Shaping a nanobody against ribonuclease VapC

A tryptophan sits on a loop at one edge of a mostly helical patch of the bacterial ribonuclease VapC. That patch is the target site here. All structures are computed, and each change in binding reflects how a structure prediction model rates the variant's interface, with nothing measured.

Target sequence: MRALLDVNVLIALHDCEHVHHDRAVEWFDANIEQGWASSPLTQNGCLRVMSQAAYSHPQPLAMLVHMLQSSTAAPWHQLWPDDISILDAAHFRHAHIHSPRQLTDLYLLGLAVQHQGCLVSFDQRMPLSAVHGAEPAHMVIL

Starting nanobody: QVQLQESGGGLVQAGGSLRLSCAASGSISSSDPFGWYRQAPGKQREFVAISMFFFTAKAGSVKGRFTISRDNAKNTVYLQMNSLEPEDTAVYYCNVFVWGPQYWGQGTQVTVSA

Co-folded model of the target and the binder:
């Protein structure tokens, strides 16, 4: 399955001092031939978080843009457009969403299900039942 | 704008080693993916190894046998190939991905005899 990396996994890959950098790199190396994906949402989120002064290792935005351009230029990367809506009851069971903090990852899981791929995340507390058609295989916890 | 020059190919016996080099002329960044692909006769070009800003990656078929390294001061990437097998026989191409275009070398032949 092609793997959509959530924002935090994408950050961990692009920051060599990140506490989870080695875990993200190890997974990426083992799975690179299956392909990975990003969406406009994950790209924007990665750039926004890493460029903030409050981030532990902030970097100039121009440098971050270049780094992400480079990592997404390789042929095993695929851009997945943000073409579903968290508002769509055909994709999501809103009553099963228990925290605002889950919204982005649940959206990304729905996007991964649509593309018959998986979501890669560090967060284990995501309710699969909130996303129609989501199965354990659609979720990879690092 | 980027030109790539491979070297180091040749004939080697199974179990032997070769070191490939690829020098880039022109402007590339240390973060640009810079690496190696190969194409055996009658087959599609396949990924071998790549060096990126934060990490290197290798195809599963060459893990433990091939090592990629990069000298950013010389704009050069290296492929150390150990424990070579006849199945490694191919033309080896170096490649760099720059936002927008990608660039390819002319290729260097590697032949592994049984």
């Amino acid at each position: 399955m092609r793997a959509l990396l959530d924002v935090n996994v994408l950050i961990a890959l692009h920051d060599c001092e990140h506490v989870h950098h080695d875990r993200a790199v190890e997974w990426f190396d083992a799975n690179i031939e299956q392909g990975w994906a990003s969406s406009p949402l994950t790209q924007n989120g990665c750039l926004r978080v890493m460029s903030q002064a409050a981030y532990s290792h902030p970097q100039p935005l121009a440098m971050l843009v270049h780094m992400l351009q480079s990592s997404t230029a390789a042929p095993w990367h695929q851009l997945w457009p943000d073409d579903i809506s968290i508002l769509d009851a055909a994709h999501f069971r809103h009553a099963h969403i228990h925290s605002p903090r889950q919204l982005t990852d649940l959206y990304l899981l729905g996007l991964a299900v649509q593309h018959q791929g998986c979501l890669v995340s560090f967060d284990q507390r995501m309710p699969l039942s909130a996303v129609h058609g989501a199965e354990p295989a659609h979720m990879v916890i690092l | 704008q980027v030109q790539l020059q491979e070297s180091g190919g040749g004939l080697v016996q199974a179990g032997g080693s070769l070191r490939l080099s690829c020098a880039a002329s022109g402007s590339i960044s240390s973060s640009d993916p810079f690496g190696w692909y190969r194409q055996a006769p009658g087959k599609q070009r396949e990924f071998v190894a790549i060096s990126m800003f934060f990490f290197t990656a290798k195809a599963g078929s060459v893990k433990g046998r091939f090592t990629i390294s990069r000298d950013n001061a010389k704009n050069t990437v290296y492929l150390q190939m150990n424990s070579l097998e006849p199945e490694d026989t191919a033309v080896y191409y170096c490649n760099v991905f720059v936002w927008g275009p990608q660039y390819w070398g002319q290729g260097t032949q590697v032949t592994v005899s049984a």

Residues are numbered sequentially along each chain, without an antibody numbering scheme. Every change is made in the binder and compared with the working design, the best so far.

1. Binder D32 in CDR1 hydrogen-bonds to target S70, and A59 in CDR2 grazes target E33. What does D32Q/A59Q do? Result: predicted affinity decreases, and the start is kept. The model cannot place this variant reliably, so its contacts offer no explanation and neither glutamine can be singled out.

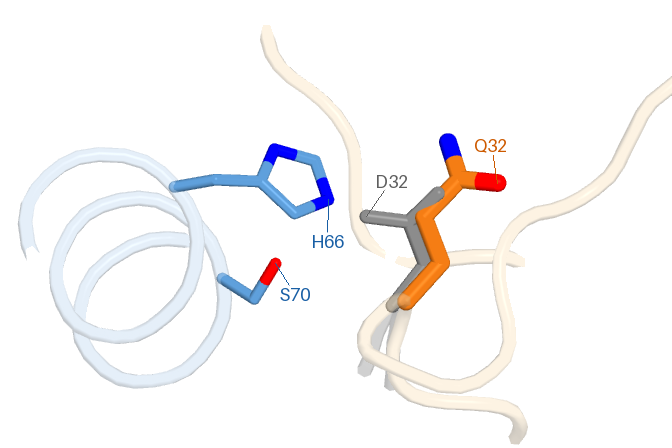
D32Q, overlaid on the earlier pose near target H66 and S70, with the old side chain gray, the new one orange and target residues blue. Here and below, any dashes link polar atoms that lie close in one sampled model; the text follows the consensus of the predictions, so the two can differ.

2. In CDR2, binder F54 rests against target L13, H14, H21 and S71, and F55 against target V25 and F28. How does the more polar pair F54D/F55Y fare? Result: the calculation disfavors it. No dependable pose emerges, though burying a charge and a hydroxyl against a largely nonpolar surface is plausibly costly.

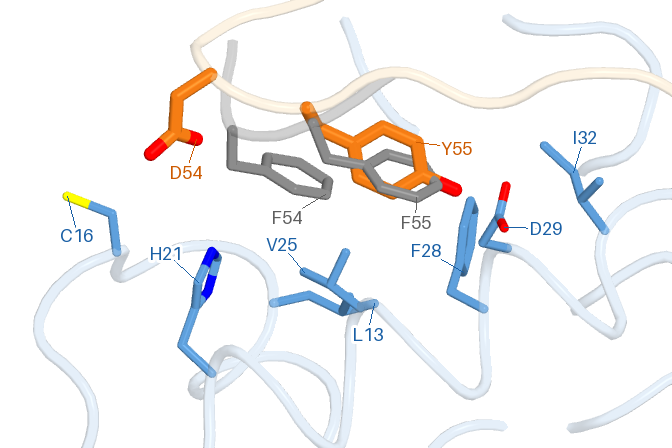
F54D/F55Y, overlaid on the earlier pose near target L13, H21, V25 and F28.

3. In CDR3, binder F97 lies against target A73, A74 and P75, while V98 makes no lasting contact. What follows from F97A/V98T? Result: the variant is predicted to bind better and becomes the working design. A97 touches only A73, which T98 just reaches. These sparser contacts do not explain the gain, and neither change can claim it alone.

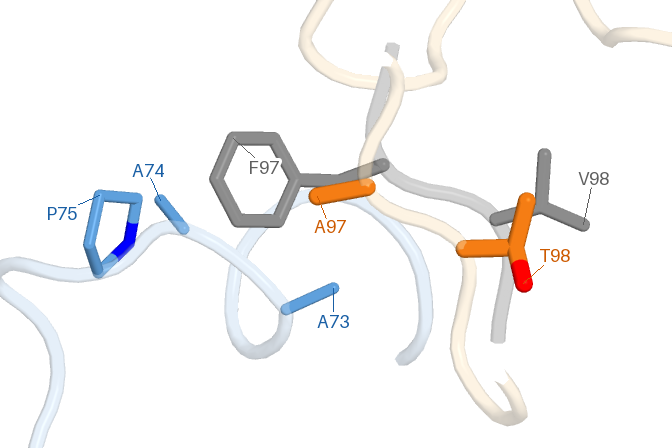
F97A/V98T beside target A73, A74 and P75.

4. Binder S29 in CDR1 leans on target H66 and hydrogen-bonds to it. Does removing the side chain with S29G matter? Result: predicted affinity is about the same, and S29 stays. Glycine loses hold of H66, and binder F54 slips off target S71, suggesting that neither contact contributes much.

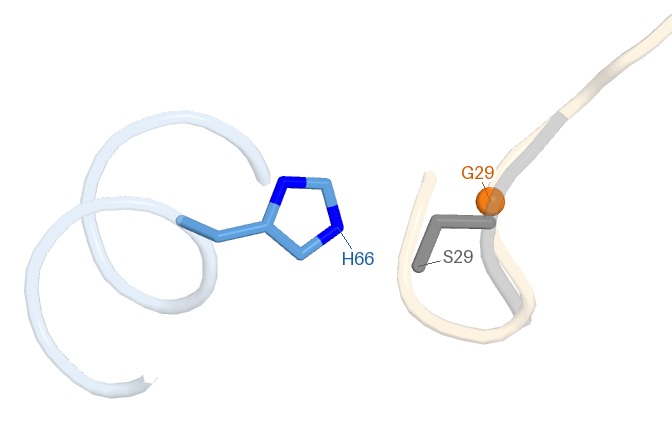
S29G beside target H66.

5. Binder P33 in CDR1 sits against target S70 and A74, and A57 in CDR2 has no consistent partner. What happens with P33V/A57H? Result: the modelled interaction gets much stronger, and both changes are carried forward. V33 only skims target S70, A73 and A74, and a hydrogen bond from binder S31 to S70 goes. H57, however, hydrogen-bonds to target E33 and to the side chain and backbone of D29, while also lying against I32 and W76. A ring that can donate hydrogen bonds seems suited to this acidic and nonpolar spot, though this step cannot separate the two changes.

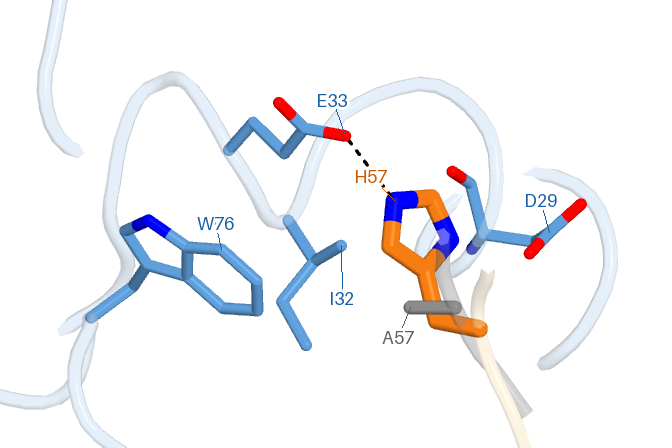
A57H among target D29, I32, E33 and W76.

6. Binder S31 touches target H66, and its backbone hydrogen-bonds to target S70. Is there room for S31F? Result: predicted affinity increases, and F31 joins the working design. The ring spreads over target M63, H66 and M67, and binder F53 gains contact with target H14. Covering the methionines probably outweighs the lost backbone bond, since their flexible, nonpolar side chains fit well around aromatic rings.

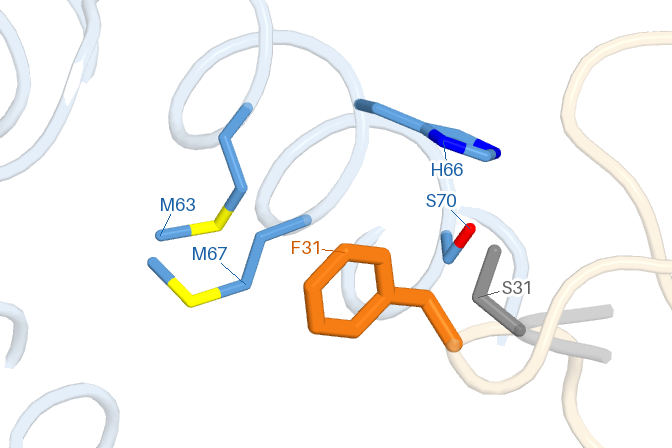
S31F with target M63, H66, M67 and S70.

7. Binder F31 covers target M63, H66 and M67, and V33 now meets target A74. What if F31A/V33A trims both? Result: the variant is predicted to bind worse and is dropped. A31 keeps H66 and regains the backbone bond to S70 but leaves the methionines, while A33 merely brushes S70. Lost nonpolar coverage is the likely cause, at either position or both.

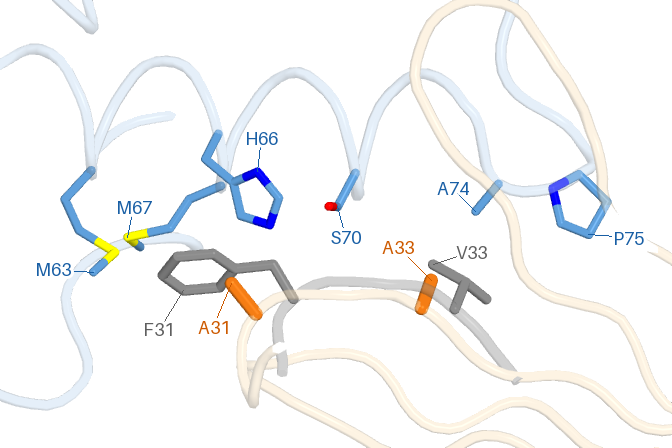
F31A/V33A near target M63, H66, M67, S70 and A74.

8. In the working design, binder F54 nestles against target L13, H14 and F28. How does F54S compare? Result: the modelled interaction gets weaker, so F54 remains. Serine makes only glancing contact with target C16 and H21. It appears too small and polar to fill the hollow that the ring occupies.

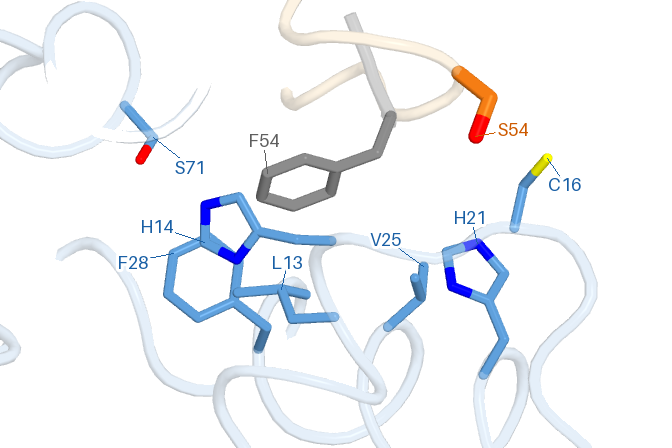
F54S near target L13, H14, C16, H21 and F28.

9. Binder H57 hydrogen-bonds to target D29 and E33 and touches I32 and W76. What does the reversal H57A do? Result: predicted affinity decreases, and H57 is retained. Alanine sits near target F28, D29 and I32 without those bonds, and binder F54 loses target L13 and F28. This single change supports a real share for histidine in the gain at step 5, perhaps partly through positioning CDR2.

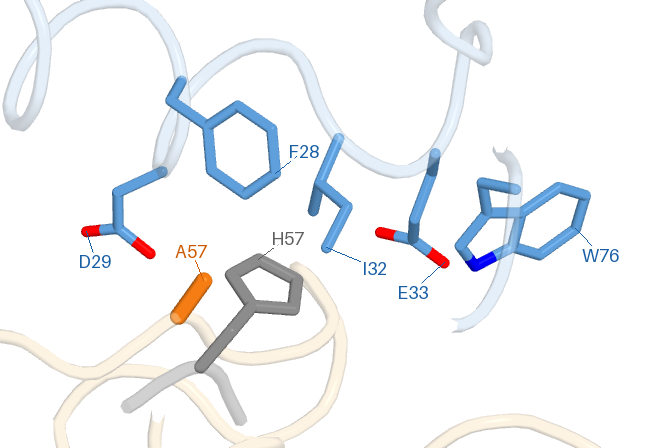
H57A with target F28, D29, I32, E33 and W76.

10. Binder D32 still hydrogen-bonds to target S70. What comes of the nonpolar swap D32V? Result: the calculation shows no clear preference, and D32 stays. Valine scarcely reaches S70, while the backbone of binder F31 picks up a bond to it. The aspartate's bond therefore looks replaceable, and its loss alone is unlikely to explain step 1.

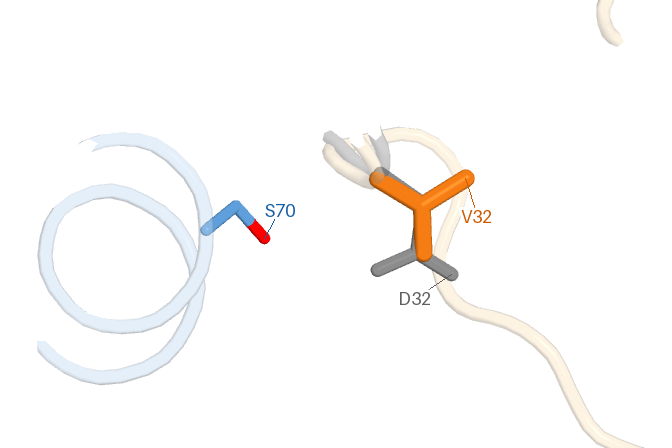
D32V beside target S70.

11. Binder A97 now has only faint contact with target A73. What does restoring the ring with A97F bring? Result: predicted affinity is essentially unchanged, so A97 stays. F97 reaches target A74 and P75 to no evident benefit. The gain at step 3 may thus owe something to T98, or depend on the design as it stood then.

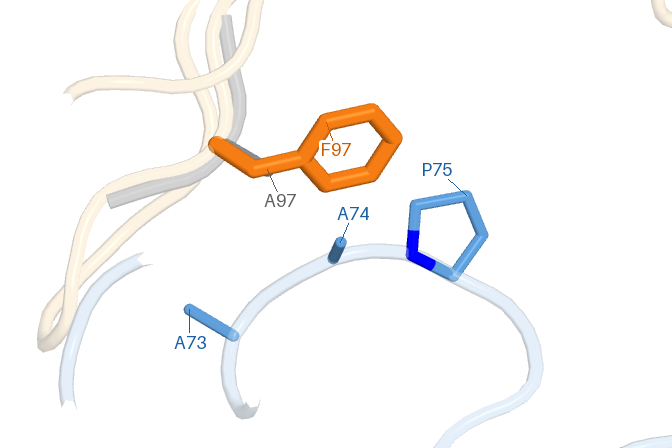
A97F beside target A73, A74 and P75.

12. Binder K58 in CDR2 just reaches target E33, and W99 in CDR3 rests on target Q69. How does K58H/W99H fare? Result: it is predicted to bind about as well, and is not adopted. Each histidine keeps its predecessor's contact, and binder K63 forms a salt bridge with target D29. A smaller ring seems sufficient beside Q69.

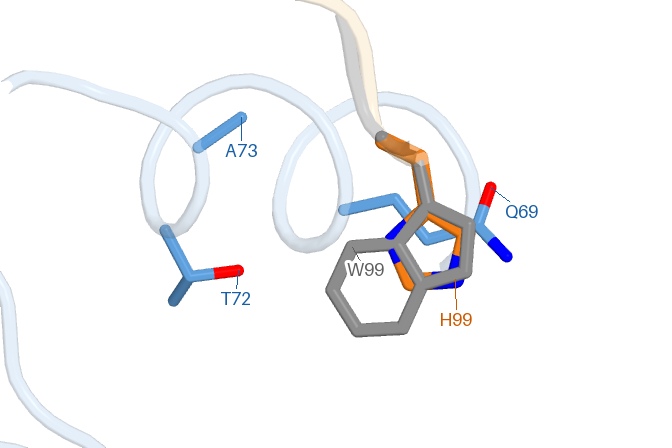
W99H near target Q69, T72 and A73.

13. Binder F31 spans target M63, H66 and M67, while F53 in CDR2 meets target H14 and M67. What is the effect of F31V/F53S? Result: the pair is disfavored by the calculation and set aside. V31 no longer reaches M63, and S53 loses H14 and hardly meets M67. The two rings probably cover this surface together, but their shares cannot be separated.

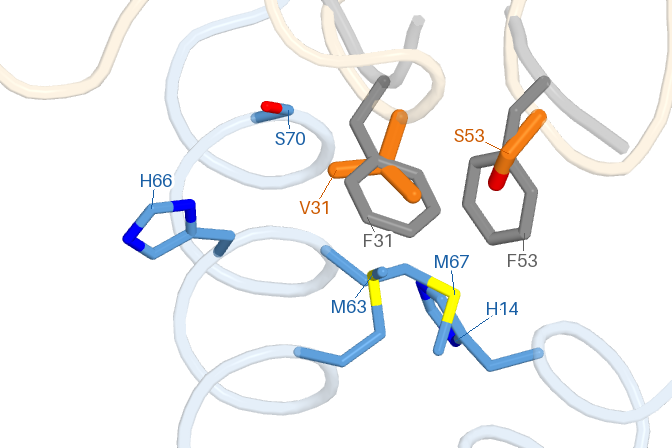
F31V/F53S near target H14, M63, H66 and M67.

14. Binder F55 lies across target V25, F28, D29 and I32. What happens when F55E puts a charge there? Result: predicted affinity decreases sharply, and F55 is kept. Glutamate retains only F28 and comes close to the negatively charged D29. Repulsion likely compounds the loss of nonpolar contact.

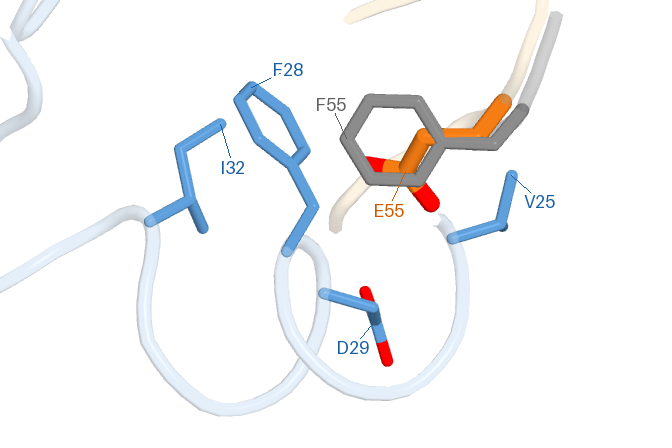
F55E with target V25, F28, D29 and I32.

15. Binder S29 hydrogen-bonds to target H66, and H57 engages target D29, I32, E33 and W76. Where does S29G/H57S lead? Result: the modelled interaction gets much weaker, and the pair is discarded. G29 loses H66, and S57 keeps only a bond to D29. Because S29G made little difference in an earlier design, losing the histidine is the likelier cause, though the contacts do not explain why the drop exceeds that of H57A.

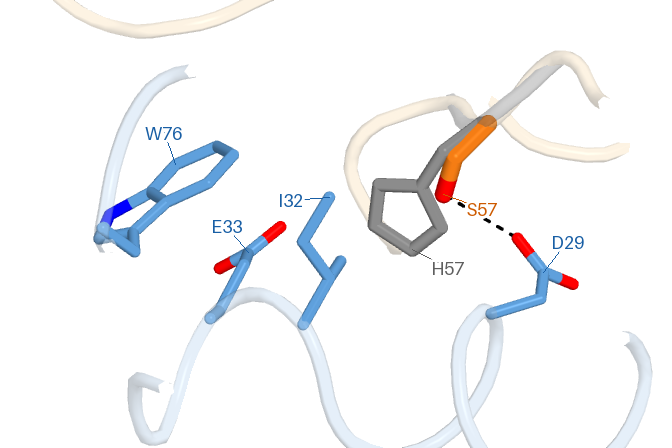
H57S near target D29, I32, E33 and W76.

16. Binder F31 covers target M63, H66 and M67, and F54 meets target L13, H14 and F28. Can the nonaromatic pair F31M/F54V stand in? Result: the variant is predicted to bind worse, leaving the working design as it is. M31 keeps the same partners, whereas V54 holds only H14. This points toward position 54, where being nonpolar may not suffice without bulk, although M31 is never tested alone.

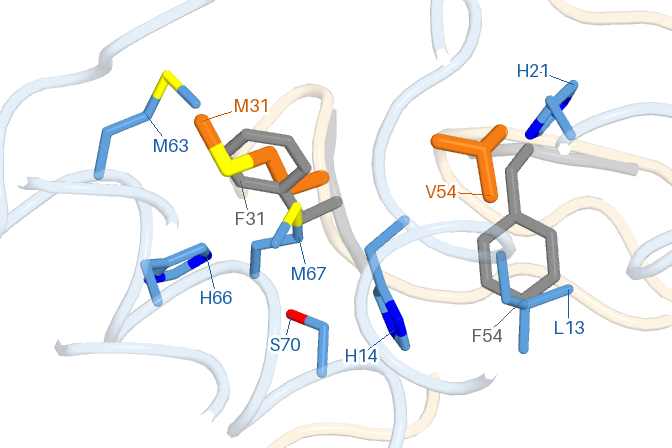
F31M/F54V near target L13, H14, M63, H66 and M67.

The best design overall is the one from step 6, carrying S31F/P33V/A57H/F97A/V98T. It is predicted to bind far better than the start, and its interface is modelled with confidence.

Final nanobody: QVQLQESGGGLVQAGGSLRLSCAASGSISSFDVFGWYRQAPGKQREFVAISMFFFTHKAGSVKGRFTISRDNAKNTVYLQMNSLEPEDTAVYYCNVATWGPQYWGQGTQVTVSA

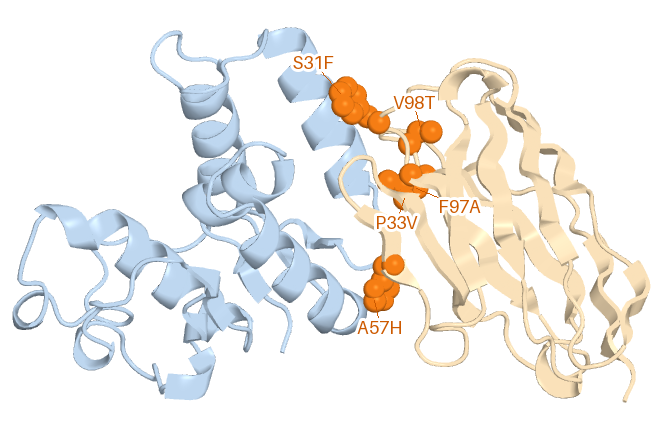
The final complex, with the target pale blue, the binder pale orange and side chains that differ from the start as orange spheres.

For this target, the predictions favor an interface carried by CDR2 with help from CDR1. They favor large nonpolar rings at binder 54, against target L13, H14 and F28, and at binder 55, against V25, F28 and I32. Histidine is preferred at binder 57, where it bonds to target D29 and E33 and reaches W76. Phenylalanine at binder 31 suits target M63, H66 and M67, probably aided by binder F53.

Binder positions 29, 32, 58, 97 and 99 look more tolerant, within the few changes tried. The predictions disfavor small side chains at 31, 54 and 57, and especially a negative charge at 55 beside target D29.